# Shaping a helical minibinder against a HmuY family protein

The site on this HmuY family protein from Mucilaginibacter mixes aromatic side chains with polar loops. A binder has to cover the rings while finding partners for the hydroxyls, backbone groups and charges between them, which would otherwise interact with water. Here a 74-residue minibinder meets the site with two helices. All structures and binding effects described are computed predictions rather than measurements.

Target sequence: MINIKKLSYRFLLTGLLMPAGYAFSQTSPVKKIQNLNASDKMVYFNLEKGTEVSEADTAKTGWDISFQHTGVIIQSAGEGQIVSETTFDKVDKAPSSGYKKGNQAVPWGSGKGWYAYNMDNHQITPIPGKVIFIHTAAGKYYKLVIDSYYKDGPDGASGNYTFRYSAL

Starting binder: SKEEELKKLKKEFKENRKDYQNIVKRIKKIAKELAENPEDEKKYIEFLIEAIFYLRDVQAEKEELVERLKKVLQ

Modelled complex:
């Protein structure tokens, strides 16, 4: 029933007919990165490859987003923005406007970018309802959400990012 | 507009200064708590590290605000 190329639907409707088993969904698979350790050195990541890029290789291999402690920096050759009052799962298209140069796309400071800082217990938590959009230098669009800053939960080592992303 | 951006920047500089004052105060309190609670040394050292990195983030925000101000004044 499902040809997906993965994954599709039924049909019907006006002028938009699909072969049986096709047009299920055109969404890319969700990639989940668990416990990416950015607690010390800056960590560079290539979204298309789904892999970390070593510091020594950053000049040869493209990277799209970097992490160091609380710093989240989109590559300056790309662009990005944070959209509020939405969720990762609800988004099916990249915004058509509102992008900033990559290294200016995620503001610094508590409540300003991706995280809230708790002055009493010093915990870093992602702000609910914010999604990061990335338009890479290669021309690809992604949605990204940070789920955790701690290794395996709030009692774990800080600077260990768990995040999800998907091509749009 | 230029005038709207300057008004926004003035508010953001004020908030940034408050954040700076608050985090410096918290760092001093964490250091006191570390000295008073040696059995919890690991916890308070981790708090201190987080607070120092947050201070860096507050300074990075100030630098962004200064750059935005320079662009508005060109």
């Amino acid at each position: 029933m499902i040809n997906i190329k993965k994954l599709s639907y039924r049909f019907l409707l006006t002028g938009l007919l699909m072969p049986a088993g096709y047009a299920f969904s055109q969404t890319s698979p969700v990639k989940k990165i668990q416990n990416l350790n950015a607690s010390d050195k800056m960590v560079y990541f290539n979204l298309e490859k789904g892999t970390e890029v070593s510091e020594a290789d950053t000049a040869k291999t493209g990277w799209d987003i970097s992490f160091q402690h609380t710093g989240v920096i989109i590559q300056s050759a790309g662009e990005g923005q944070i959209v509020s009052e939405t969720t990762f799962d609800k988004v099916d298209k990249a915004p058509s406007s509102g992008y900033k140069k990559g290294n200016q796309a995620v503001p610094w400071g508590s409540g300003k970018g991706w995280y809230a800082y708790n002055m009493d217990n010093h915990q870093i938590t992602p702000i609910p309802g914010k999604v990061i959009f990335i338009h890479t230098a290669a021309g690809k669009y992604y949605k990204l959400v940070i789920d955790s800053y701690y290794k395996d939960g709030p009692d774990g080592a800080s600077g260990n990012y768990t995040f999800r992303y998907s091509a749009l | 507009s230029k005038e709207e951006e300057l008004k926004k920047l003035k508010k953001e500089f004020k908030e940034n200064r408050k954040d700076y004052q608050n985090i410096v105060k918290r760092i001093k309190k964490i250091a006191k708590e570390l000295a008073e609670n040696p059995e919890d040394e690991k916890k308070y050292i981790e708090f201190l590290i987080e607070a120092i990195f947050y201070l860096r983030d507050v300074q990075a925000e100030k630098e962004e605000l200064v750059e935005r101000l320079k662009k508005v004044l060109q």

## Helix 2 and its helix 1 neighbors

Trial 1 introduces E50L and E64F into binder helix 2, and the pair scores far below the start. E50 originally hydrogen-bonds to target S158, while E64 both hydrogen-bonds to and rests against target W108. Neither hydrophobic replacement can form such side-chain bonds, a possible cause, but the variant has no reliable placement to inspect.

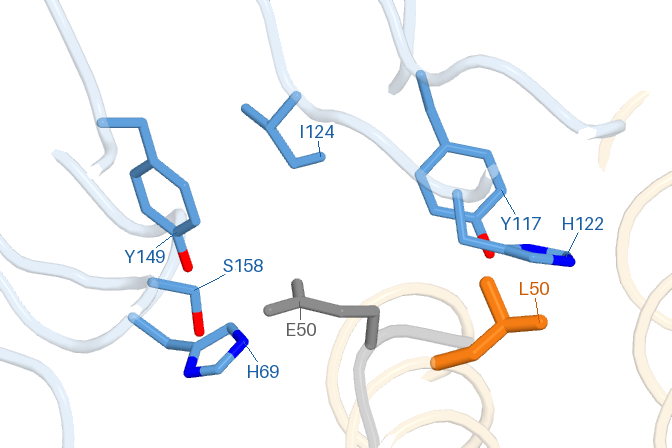
E50L laid onto the earlier design's pose, with the old side chain gray, the new one orange, and target residues, including I124, Y149 and S158, blue. Dashes in these pictures mark polar contacts in a single prediction; the discussion ignores those that don't recur across predictions.

Trial 2, R26K on helix 1 with R56V on helix 2, is predicted to bind far worse than the start. K26 keeps the bond to the target M119 backbone and trades a hydrogen bond with target H122 for a salt bridge with D120. V56 loses arginine's bond to target T70 and finds no lasting partner. Valine's short reach may be costly, though the two effects are not separated.

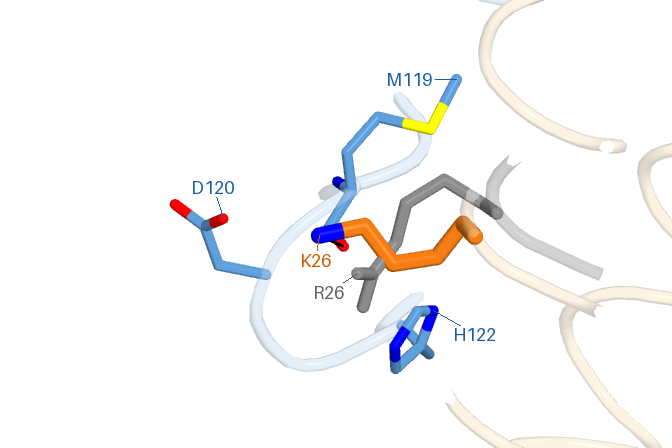
R26K beside target M119, D120 and H122.

In trial 3, R56P is strongly disfavored by the calculation relative to the start. Proline cannot reproduce the bond to target T70 and tends to disrupt helices. Either could contribute, but the binding geometry is uncertain.

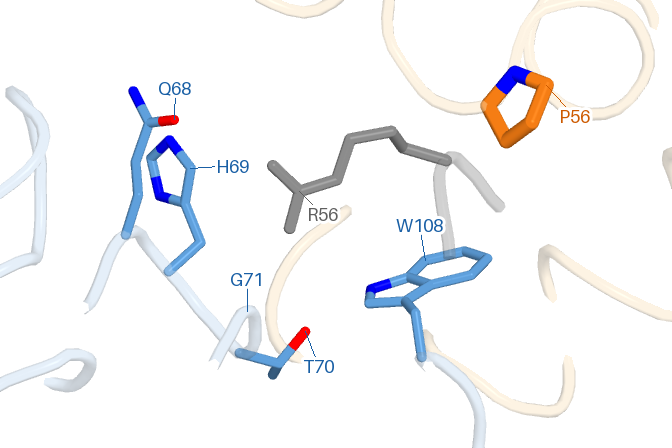
R56P near target Q68, H69 and T70.

Trial 4 tests R56K, which scores below the start. Lysine retains the charge but holds no steady contact with the target. Binder E61 also leaves target W108, while binder E64 gains a hydrogen bond to target Q104. Charge alone appears insufficient, and arginine's longer reach and multiple hydrogen-bond donors may matter.

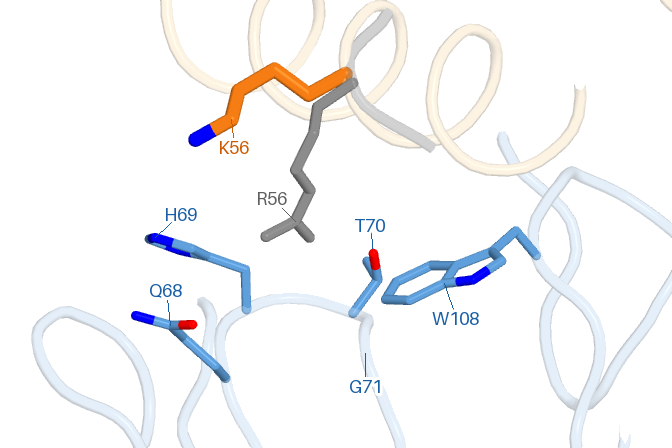
R56K with target Q68, T70 and W108.

Trial 5 combines E15W on helix 1 with F53L on helix 2, and predicted binding is much worse than for the start. E15 only grazes target K112, whereas F53 lies against target H69. Losing that ring-to-ring contact is a plausible cost, but the variant cannot be placed confidently and the tryptophan may also contribute.

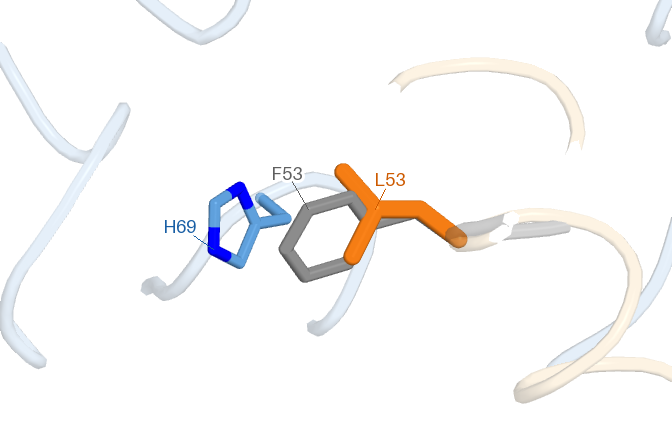
F53L next to target H69.

With I23F on helix 1 and E50N on helix 2, trial 6 falls far below the start. I23 nestles against target Y117 and M119, but F23 keeps neither contact. N50 preserves the bond to target S158 and adds packing on I124. Binder E46 gains bonds to target S158, while binder R26 loses its bond to target H122. The pattern suggests a poor fit for the rigid ring at 23, without isolating it.

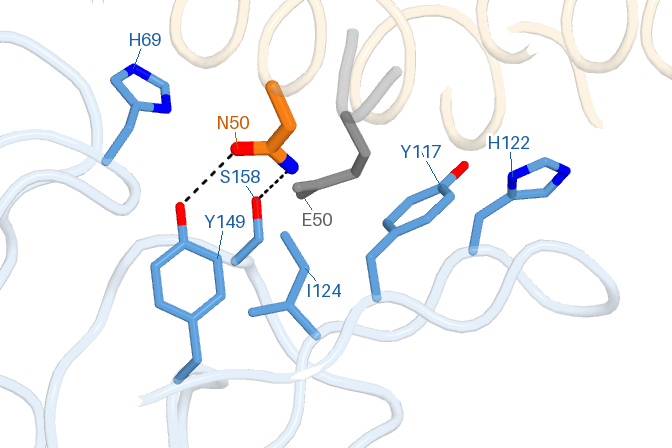
E50N among target I124, Y149 and S158.

## Around target W108

Trial 7 makes A60K on helix 2, which is predicted to bind better than the start. Both side chains touch target W108. Lysine may cover more of the indole or bring its charge near the ring, though the unchanged contact partner does not settle why. A60K is carried forward in the best design so far.

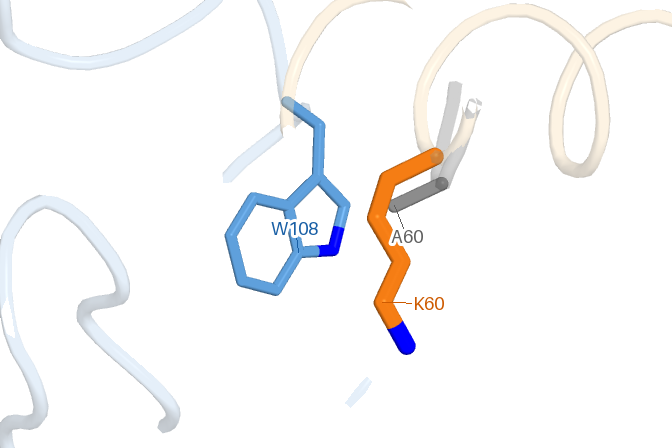
A60K beside target W108.

Trial 8 adds I23Y on helix 1 and E61W on helix 2, scoring far below the A60K design. Beforehand, I23 contacts target Y117 and M119, and E61 lies against target W108 while forming a salt bridge with K112. No dependable pose emerges, so crowding and the lost charge pair are only candidate explanations.

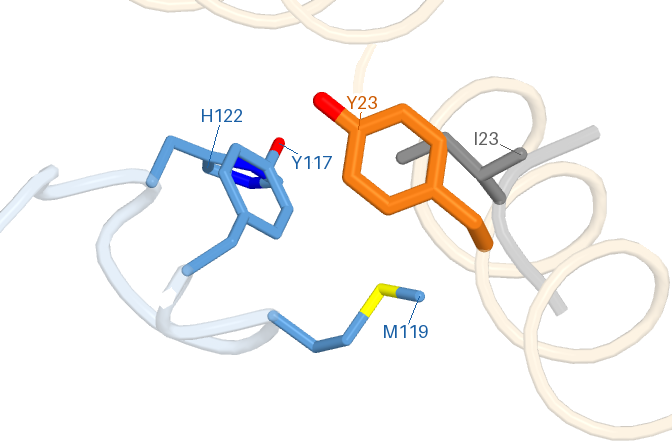
I23Y laid onto the earlier design's pose, near target Y117, M119 and H122.

The calculation strongly disfavors trial 9, F53D with E64S, against the best design so far. D53 exchanges aromatic packing on target H69 for a hydrogen bond to Y149, and S64 gives up glutamate's contacts with target W108. Binder E50 switches its bond from target S158 to Y150, and binder R56 releases target T70. The new polar contacts apparently cannot repay these losses.

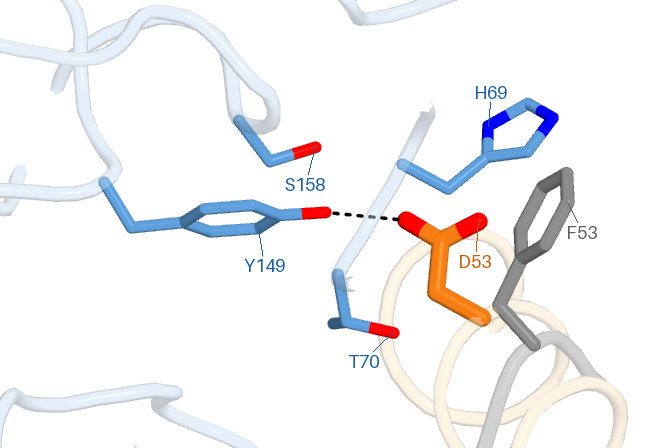
F53D with target H69, T70, Y149 and S158.

Trial 10 pairs R26K with D57I and is predicted to bind much worse than the A60K design. R26 had hydrogen-bonded to target H122 and the backbone of M119 and D120. D57, on helix 2, had bridged the hydroxyls of target T70 and Y115, which isoleucine cannot do. That loss is a reasonable suspect, although the variant's placement is unresolved.

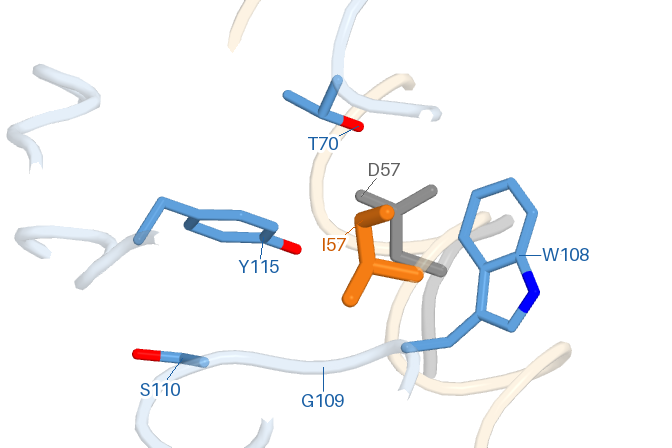
D57I laid onto the earlier design's pose, among target T70, W108 and Y115.

## The target's tyrosines, H122 and the S158 loop

Trial 11 brings F47Y and E50D to helix 2 and scores above the A60K design. Y47 stays against target H122. The shorter D50 keeps the bond to target S158, adds one to Y149 and packs against I124 and Y149. Binder K43 gains a bond to the target G156 backbone, while binder R26 and R56 lose theirs to target H122 and T70. A closer local fit may explain the gain, which belongs to the pair. Both mutations are kept.

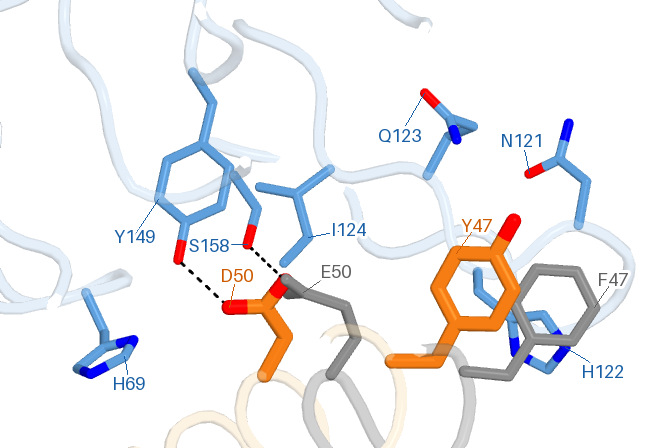
E50D and F47Y with target H122, I124, Y149 and S158.

Trial 12, Y54F with E61I on helix 2, scores about level with the best design so far. F54 still lies against target S110, Y115 and Y117, suggesting that the ring matters more than its hydroxyl. I61 replaces the salt bridge to target K112 with packing on W108, and binder D50 leaves target Y149. Gains and losses may cancel, and neither mutation is retained.

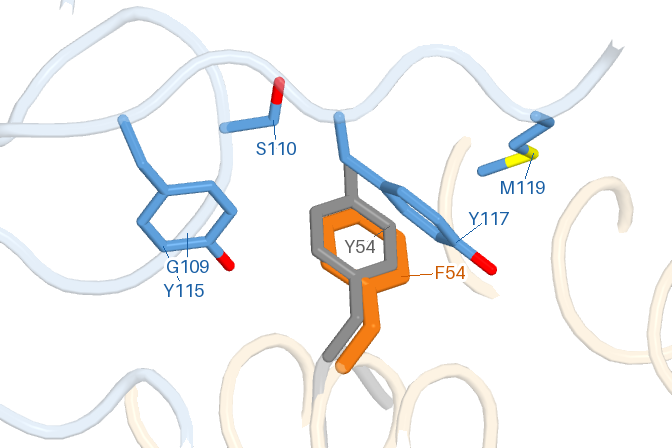
Y54F beside target S110, Y115, Y117 and M119.

In trial 13, D50T leaves predicted binding essentially unchanged. Threonine gives up the bonds to target Y149 and S158 but packs against Y117 and I124, while binder E46 picks up a bond to target S158. That neighbor may compensate. The best design so far keeps D50.

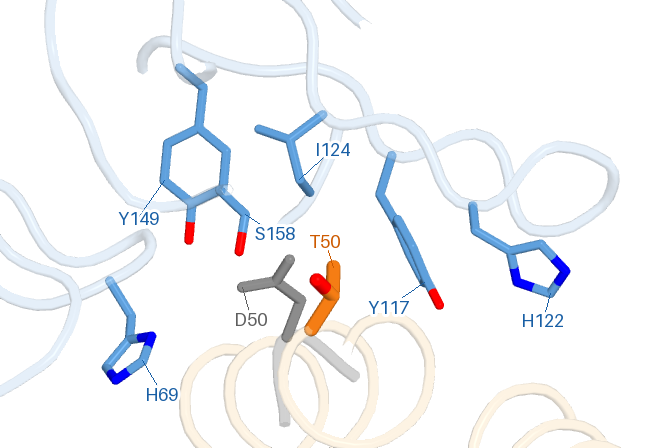
D50T among target Y117, I124, Y149 and S158.

Y47S and K60A together put trial 14 far below the best design so far. S47 still touches target H122 and A60 still touches target W108, so contact partners do not explain the drop. Smaller side chains probably cover less of each ring. K60A undoes a favored mutation, and the share due to Y47S is unknown.

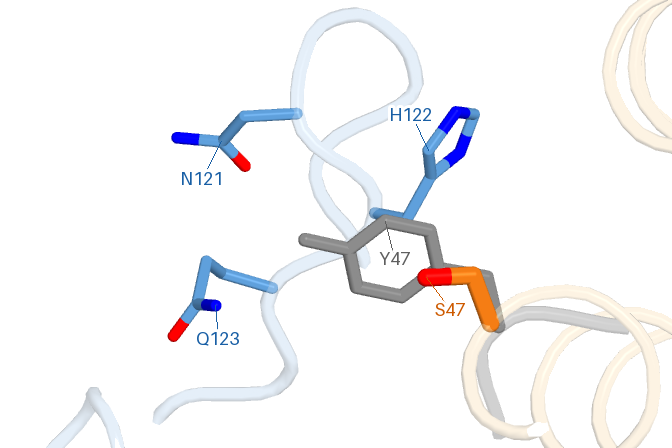
Y47S near target N121, H122 and Q123.

Trial 15, N22S on helix 1 with E46Q on helix 2, is favored by the calculation over the best design so far. Position 22 merely brushes target M119 before and after. Q46 keeps contact with target A157, adds S158 and hydrogen-bonds to its backbone, although binder K43 and D50 let go of target G156 and Y149. A neutral amide may suit this loop, but its effect is not isolated. Both mutations are carried forward.

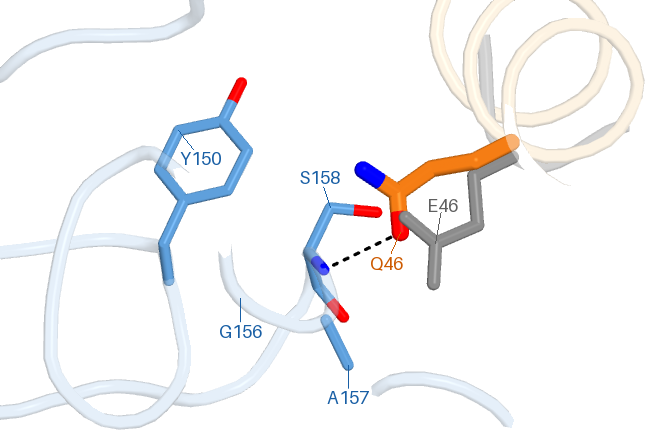
E46Q alongside target G156, A157 and S158.

## The backbone at target M119

Trial 16 tests R26K alone, and it scores about the same as the best design so far. Lysine reproduces arginine's packing and backbone hydrogen bond at target M119. This hints that the partner mutations drove the losses in trials 2 and 10, although those backgrounds differ. R26 stays.

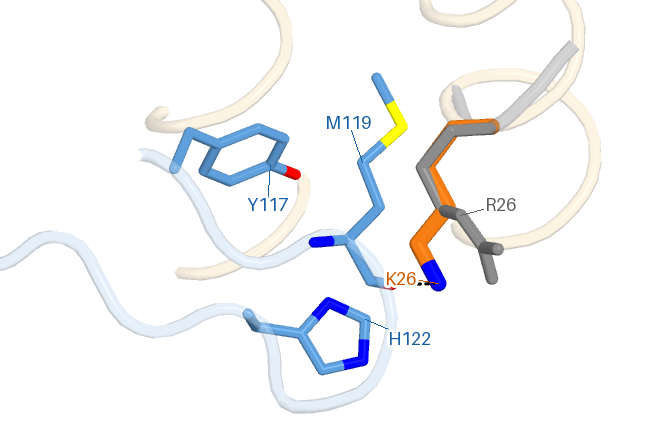
R26K with target Y117, M119 and H122.

## The whole interface

The best design overall comes from trial 15 and carries N22S, E46Q, F47Y, E50D and A60K. It is predicted to bind far better than the start, with a confidently modelled interface.

Final binder: SKEEELKKLKKEFKENRKDYQSIVKRIKKIAKELAENPEDEKKYIQYLIDAIFYLRDVQKEKEELVERLKKVLQ

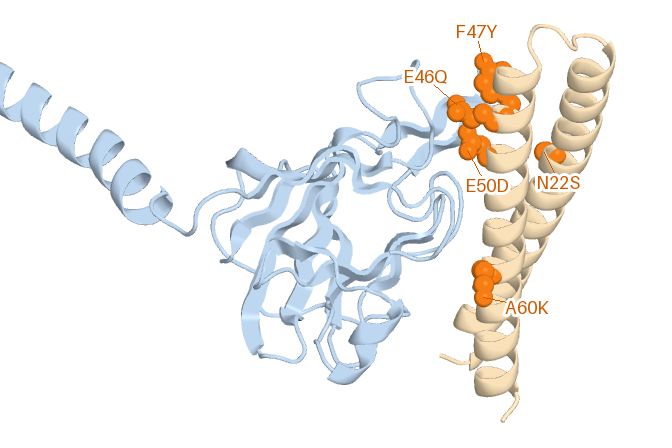
The final complex, with the target pale blue, the binder pale orange and side chains that differ from the start as orange spheres.

The predictions favor covering the target's rings with substantial side chains: lysine at binder 60 on target W108, and aromatics at binder 47, 53 and 54 on target H122, H69 and the Y115/Y117 pair, respectively. Binder I23 adds aliphatic packing on target Y117 and M119. Of these, only the lysine is tested alone.

Between the rings, the favored designs place polar groups. Binder D57 bridges target T70 and Y115, binder Q46 and D50 meet the target S158 loop, and binder E64 bonds to target W108. Arginine is preferred at binder 56, whereas lysine is tolerated at 26, threonine at 50, and phenylalanine at 54 together with isoleucine at 61.

The calculations argue against lysine or proline at binder 56. On the weaker evidence of paired mutations, they also discourage aromatics at 23, removing the rings at 47 or 53, and hydrophobic replacements for the acids at 50, 57 and 64.